# Minibinder substitutions against a Klebsiella regulatory protein

The binder covered a largely helical surface of a regulatory protein from Klebsiella, with a nonpolar center and polar edges.

Target sequence: MAKTDEVVSAKMIPVVQGIVDWIEAHIFDTLSVSAIAKKSGYSHWYFQRQFAMVTGCTLASYVSRRKMTIATIYLTQTQASIQSISQCLGYEGQAAFCRTFHRHFGMSPTRYRRDTPGKESNLHIPCGWG

Starting binder, an 82-residue miniprotein: SDDELEALYEEFKQLARLMFALFGPTGGPDDAELEADLDAFLKEFFSEIRKSGNYSPDYAFRLFLRLFVRFRRRWAARRLAQ

Computed backbone of the complex, before any changes:
């Protein structure tokens, strides 16, 4: 029963690809999972399930991981302030950015910058898309 | 100053390479076309820095992102036109 309901629809592969491309083009904006799913033209629940089946991760996790990968690059490769980084990644405030960063890396962005050599960074490739 | 410009150049050249690798189209243009696009982008970025006279990290970072977002949108449009 669950296997039949969870089969990837072949027509959804190009739809998910288009949404991934859209996310990457707008990654610096404030993005909500609901607004992203709405871009697909399908129900939010159906699209989010198909996204997870096609890509290997939830829509929310994909967006969060991409922003956090970018954040590590900015932290290690520039001297930009934490405030500027959070704003440019579309967070409503520095506190929200710092909570998300801590959840992913176990430390604050300020500590990460201090403790990570300037030539190292973490790269994230989207799940299932290479 | 020349020292400030040199430091910004090395920093943002490396950032541009990493951002192009992360956000450039997969299966995109050959290495020569990519290198020409990178060179053009960096020339525009540093021309704007020089005109402004502002070498602060936050200004440079915000300018970089504005130009990079514009570049990615043009790149995507060019690929769709093919």
């Amino acid at each position: 029963m669950a296997k039949t309901d969870e089969v990837v629809s072949a027509k959804m592969i190009p739809v998910v690809q288009g949404i991934v491309d859209w996310i990457e083009a707008h990654i610096f904006d404030t993005l909500s999972v609901s607004a992203i799913a709405k871009k697909s033209g399908y129900s939010h629940w159906y699209f989010q399930r198909q996204f997870a089946m096609v890509t290997g991760c939830t829509l929310a996790s994909y967006v969060s991981r991409r922003k956090m990968t970018i954040a590590t690059i900015y932290l290690t490769q520039t001297q930009a302030s934490i405030q500027s980084i959070s704003q440019c990644l579309g967070y409503e405030g520095q506190a929200a950015f710092c909570r998300t960063f801590h959840r992913h890396f176990g430390m604050s962005p300020t500590r990460y910058r201090r403790d990570t050599p300037g030539k190292e960074s973490n790269l994230h490739i989207p799940c299932g898309w290479g | 100053s020349d020292d400030e410009l040199e430091a910004l150049y090395e920093e943002f050249k490396q950032l541009a390479r990493l951002m192009f690798a992360l956000f450039g189209p997969t299966g995109g243009p050959d290495d020569a076309e990519l290198e020409a696009d990178l060179d053009a982008f960096l020339k525009e970025f540093f021309s704007e820095i020089r005109k402004s006279g502002n070498y602060s990290p936050d200004y440079a970072f915000r300018l970089f992102l504005r130009l990079f977002v514009r570049f990615r949108r043009r790149w995507a449009a060019r690929r769709l036109a093919q």

The binder's first helix lay across target Ile70, Ile73, Tyr74 and Gln77. Its third helix ran from target Ser81 and Ser84, past Cys88 and Phe28, to Glu24. All structures and binding outcomes here were computed, and none was measured.

Each mutant was compared with the baseline, the best design up to that point. Substitutions always refer to the binder.

## L65E

Benchmarked against the starting design, L65E ranked far higher for predicted binding. Leu65, in the third helix, had packed against target Phe28, Tyr74 and Cys88, and glutamate kept the Phe28 and Cys88 contacts. Further along, salt bridges formed from binder Arg72 to target Glu24 and from binder Arg73 to target Asp29. The site apparently welcomed a polar group, perhaps letting the helix settle differently. This mutant became the baseline.

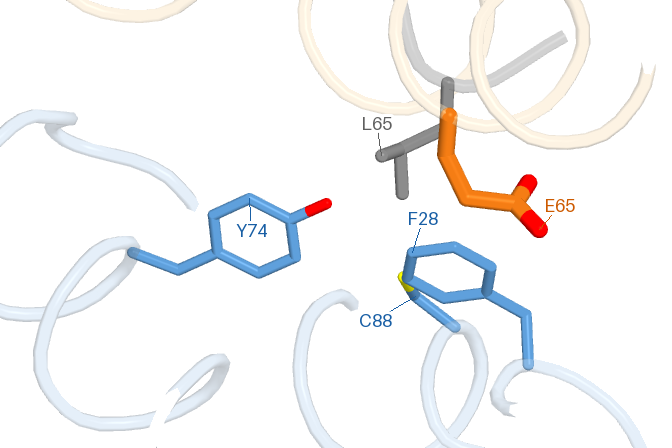
L65E beside target Phe28, Tyr74 and Cys88, with the old side chain gray, the new one orange and target residues blue. Dashes in these pictures mark polar contacts in a single prediction; a bond that most other predictions lack is treated as absent in the text.

## L22A

L22A was predicted to weaken binding. Leu22, in the first helix, had rested on target Ile73, whereas alanine only grazed Arg66, Thr69 and Ile73. The binder shifted, gaining contact between its Phe23 and target Glu24 but losing Pro57's contact with target Gln79 and Arg72's hydrogen bond to the Glu24 backbone. A methyl group was probably too small to hold this spot.

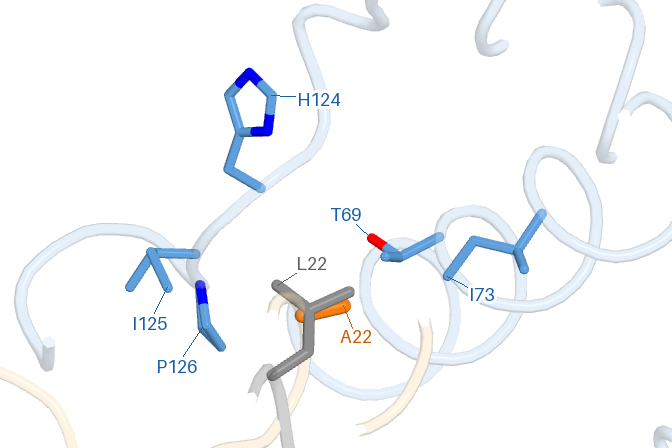
L22A with target Thr69, Ile73, His124, Ile125 and Pro126.

## R73F

There was reason to expect that R73F made binding much weaker. Arg73, in the third helix, had paired with target Asp29, and with phenylalanine no reliable binding pose emerged. An aromatic ring offers a carboxylate no complementary charge.

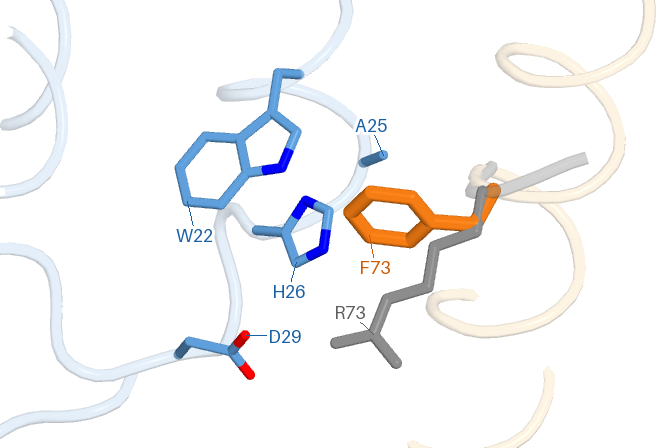
R73F overlaid on the earlier pose, with target Trp22, Ala25, His26 and Asp29.

## R73V

R73V yielded a binder predicted to grip the target far less firmly. Valine lacks the reach and charge to pair with target Asp29, and the complex could not be placed with confidence. Its small size suggested that phenylalanine's bulk had not been the only problem.

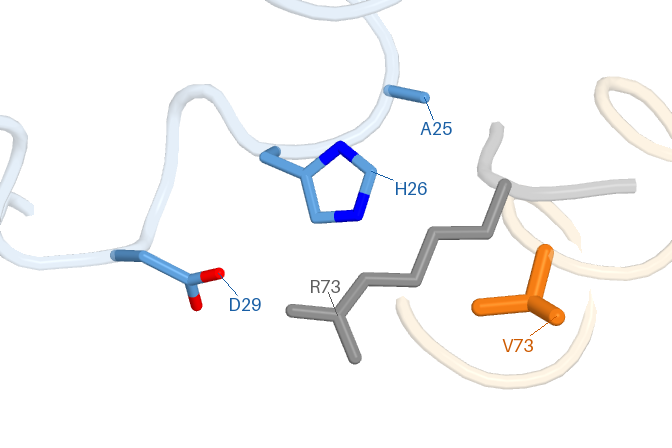
R73V with target Ala25, His26 and Asp29.

## R73L

Against the baseline, R73L ranked far lower for predicted binding, and its pose too was uncertain. Leucine suits helices well, so the likeliest common cause at this position was replacing a positive charge near target Asp29 with a nonpolar group.

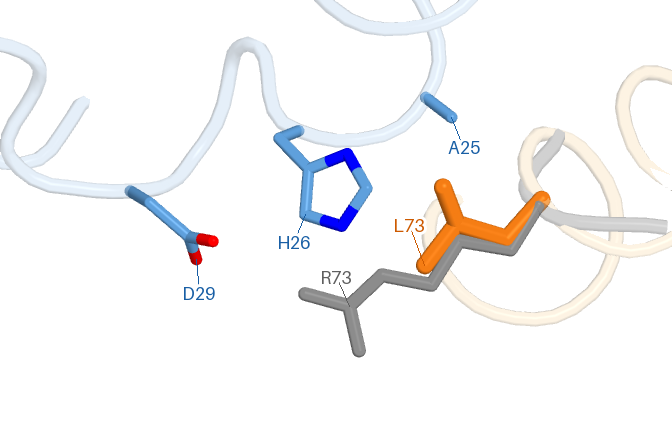
R73L overlaid on the earlier pose, with target Ala25, His26 and Asp29.

## R79V

The modelled effect of R79V was to weaken binding sharply. Arg79, near the end of the third helix, had formed a salt bridge with target Asp21, while valine found no lasting contact. The binder moved, and its Arg72 and Arg73 lost their salt bridges too. Arg79 may have tethered this end to the target's acidic edge.

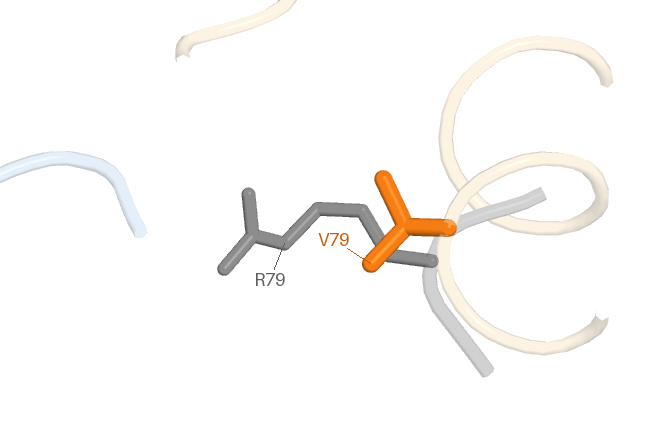
R79V with the old binder overlaid on the new pose, and no target residue near enough to be drawn.

## R62K

R62K was expected to make binding neither stronger nor weaker. Arg62, in the third helix, had hydrogen-bonded to target Ser84 and Gln87, which lysine merely brushed. Binder Glu11 gained a hydrogen bond to the backbone of target Gln79. Either that compensated or arginine's bonds contributed little. The baseline kept Arg62.

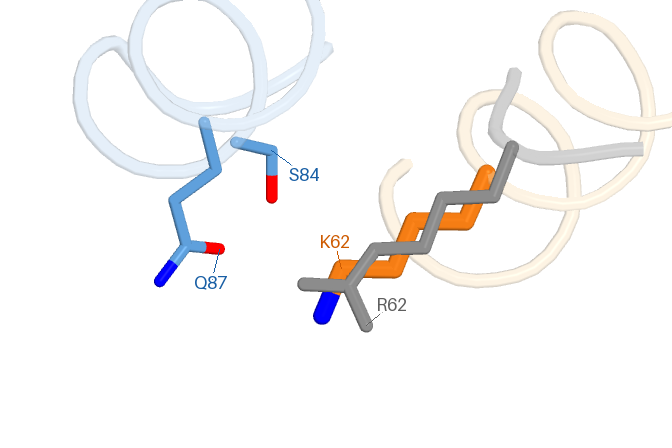
R62K with target Ser84 and Gln87.

## M19F

M19F gave a binder predicted to hold the target much less firmly. Met19, in the first helix, had packed on target Ile73 and Tyr74. Phenylalanine kept these contacts and added Phe28, and binder Glu11 reached target Thr78, but the Arg72 salt bridge to target Glu24 disappeared. The added contacts did not explain the drop; possibly a rigid ring fitted less well than flexible methionine.

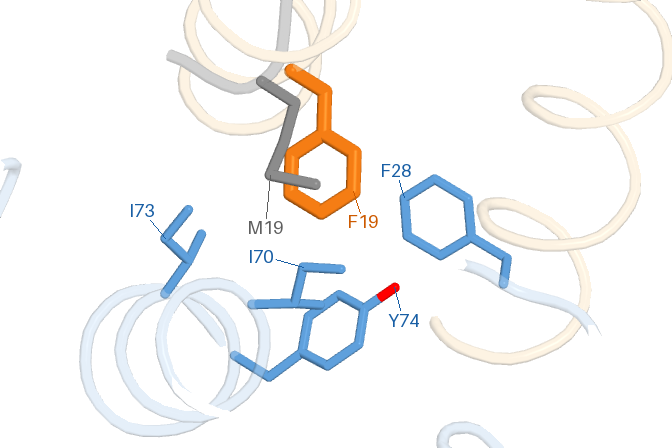
M19F with target Phe28, Ile70, Ile73 and Tyr74.

## E65R

Compared with the baseline, E65R ranked lower for predicted binding. Arginine still packed on target Phe28 and Cys88 and added a hydrogen bond to the Phe28 backbone. The first helix gained some packing, but binder Arg72 lost all contact with target Glu24. The long, positive side chain may have disturbed the seating of the third helix.

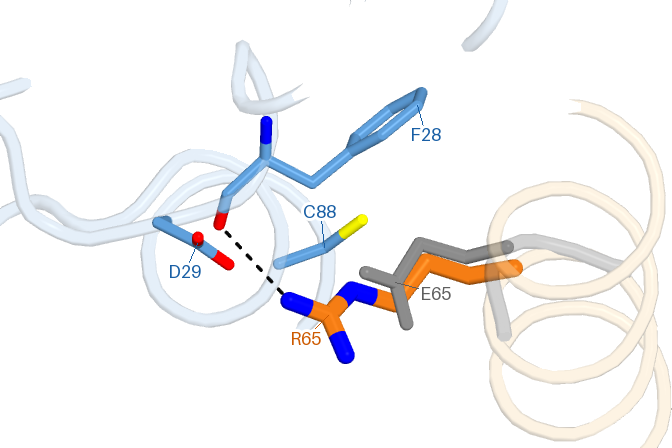
E65R with target Phe28, Asp29 and Cys88.

## D58M

D58M was predicted to weaken binding greatly. Asp58, early in the third helix, had hydrogen-bonded to the backbone and side chain of target Ser81, and to Ser84. Methionine is a poor partner for such donors, and the mutant had no dependable pose.

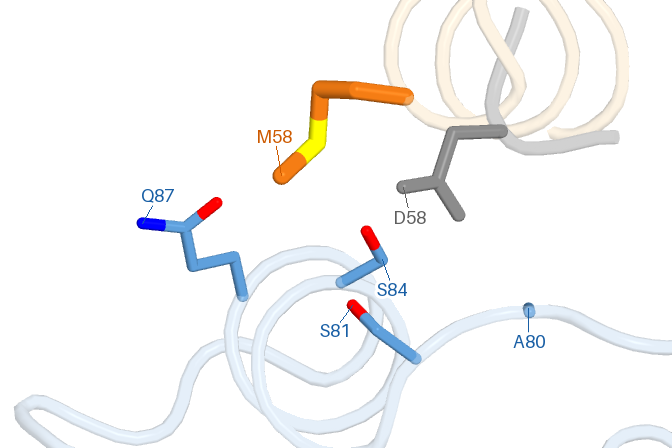
D58M with target Ala80, Ser81, Ser84 and Gln87.

## V69L

There was reason to expect much weaker binding with V69L. Val69, in the third helix, had sat against target Phe28, and leucine left the binder's placement unresolved. Both are nonpolar, so the larger side chain probably lacked room against the ring.

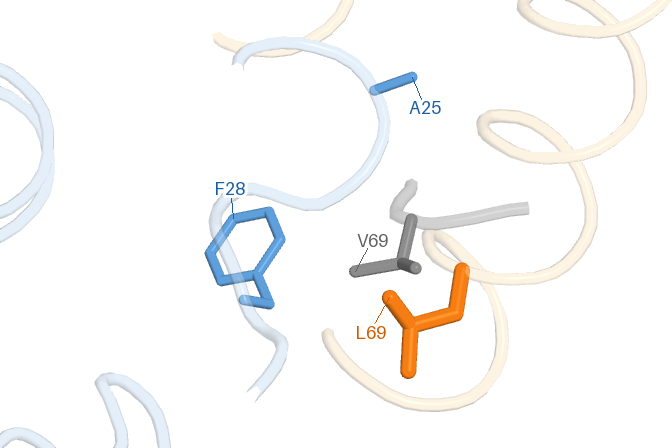
V69L with target Ala25 and Phe28.

## D58N

D58N produced a binder predicted to grip far less firmly. Asparagine is nearly the same shape as aspartate, yet no convincing pose was found. Together with D58M, this suggested that target Ser81 and Ser84 favored the charged carboxylate itself, which accepts hydrogen bonds through both oxygens.

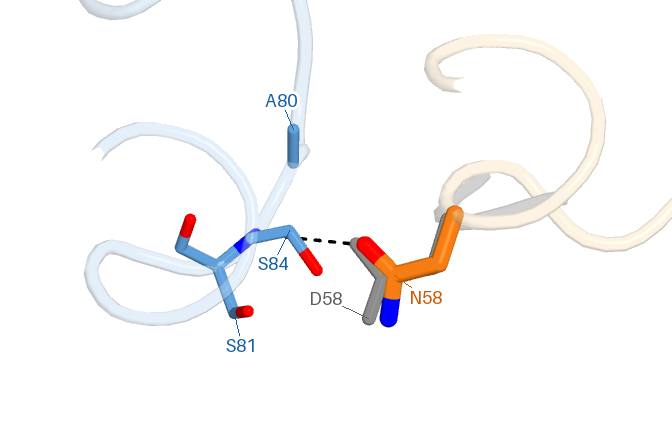
D58N with target Ala80, Ser81 and Ser84.

## L22P

Benchmarked against the baseline, L22P ranked far lower for predicted binding, with no trustworthy pose. Like alanine, proline lacks leucine's reach toward target Ile73. It also removes a backbone hydrogen-bond donor and may have distorted the first helix.

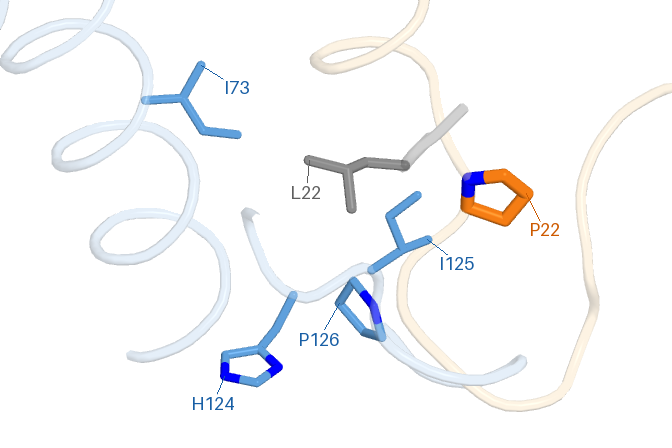
L22P overlaid on the earlier pose, with target Ile73, His124, Ile125 and Pro126.

## A76N

A76N left predicted binding about as it was. Both side chains, late in the third helix, only skimmed target Ala25. The salt bridges of binder Arg72 and Arg73 vanished without evident cost, a caution against explaining other outcomes by those bridges alone. The baseline kept Ala76.

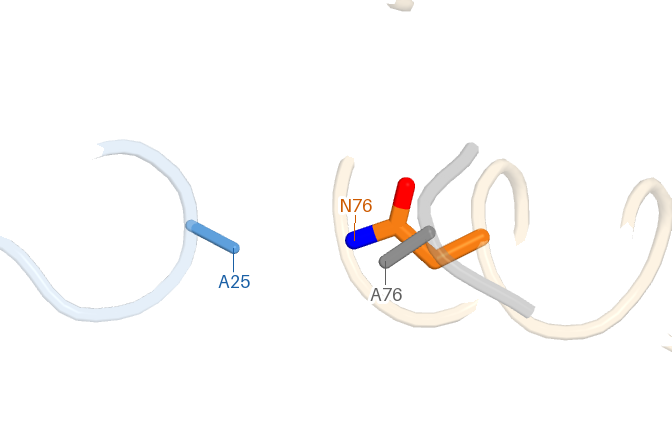
A76N near target Ala25, with the old binder overlaid on the new pose.

## F61L

There was reason to expect that F61L made binding much stronger. Phe61, in the third helix, had filled a pocket of target Tyr74, Ala80, Ser84, Ile85 and Cys88, and leucine touched all but Ser84. Binder Asp58 now packed on Ser84 instead of hydrogen-bonding to it, and Arg72 lost its salt bridge to target Glu24. These contacts did not account for the gain, though the smaller side chain may have fitted the pocket more comfortably. The new baseline was L65E+F61L.

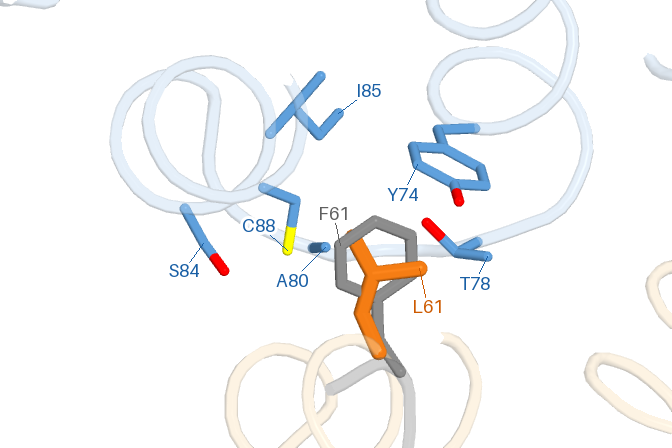
F61L with target Tyr74, Thr78, Ala80, Ser84, Ile85 and Cys88.

## E65T

E65T yielded a binder predicted to grip the target more firmly. In the Leu61 baseline, Glu65 had packed on target Phe28, Tyr74 and Cys88 and hydrogen-bonded to Tyr74. Threonine kept that bond and the packing on Phe28 and Cys88. A compact, neutral side chain plausibly supplied the polarity leucine lacked, without placing a charge among nonpolar neighbors. The substitution was retained.

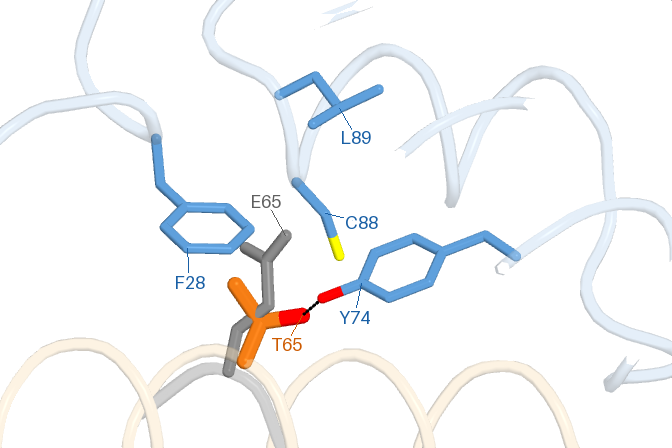
E65T with target Phe28, Tyr74, Cys88 and Leu89.

## The resulting design

The best design overall was F61L+L65T, with a confidently modelled interface and far better predicted binding than the start.

Final sequence: SDDELEALYEEFKQLARLMFALFGPTGGPDDAELEADLDAFLKEFFSEIRKSGNYSPDYALRLFTRLFVRFRRRWAARRLAQ

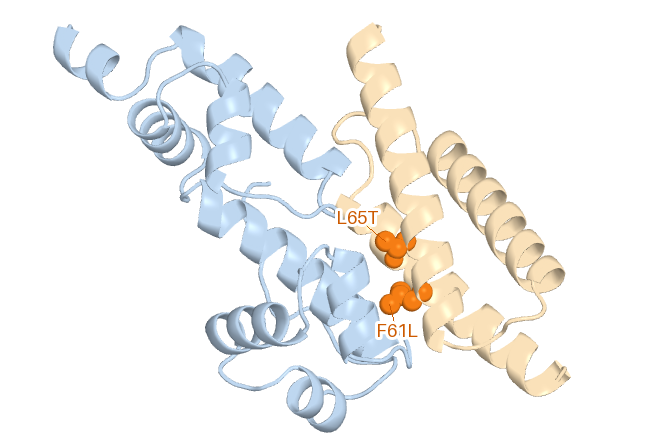
The final complex, with the target pale blue, the binder pale orange and the side chains changed from the start as orange spheres.

## What the predictions favored

The center of the target favored nonpolar side chains of closely matched size: binder Leu61 in the pocket by target Tyr74 and Ile85, Val69 on target Phe28, and Met19 and Leu22 along the target helix bearing Thr69, Ile70 and Ile73. Binder Phe12, Leu15, Leu18, Phe23, Pro57 and Phe68 added packing but were not varied. Position 65 did best with a small polar residue that hydrogen-bonded to target Tyr74.

The edges favored charge. Binder Asp58 engaged target Ser81, and Arg72, also never varied, paired with target Glu24. Arg73 and Arg79 were worth keeping near the acidic edge, although neither was among the final design's contacts. Positions 62 and 76 tolerated the substitutions tried.

The predictions argued against extra bulk at 19, 61 or 69, alanine or proline at 22, arginine at 65, loss of the carboxylate at 58, and nonpolar residues at 73 or 79.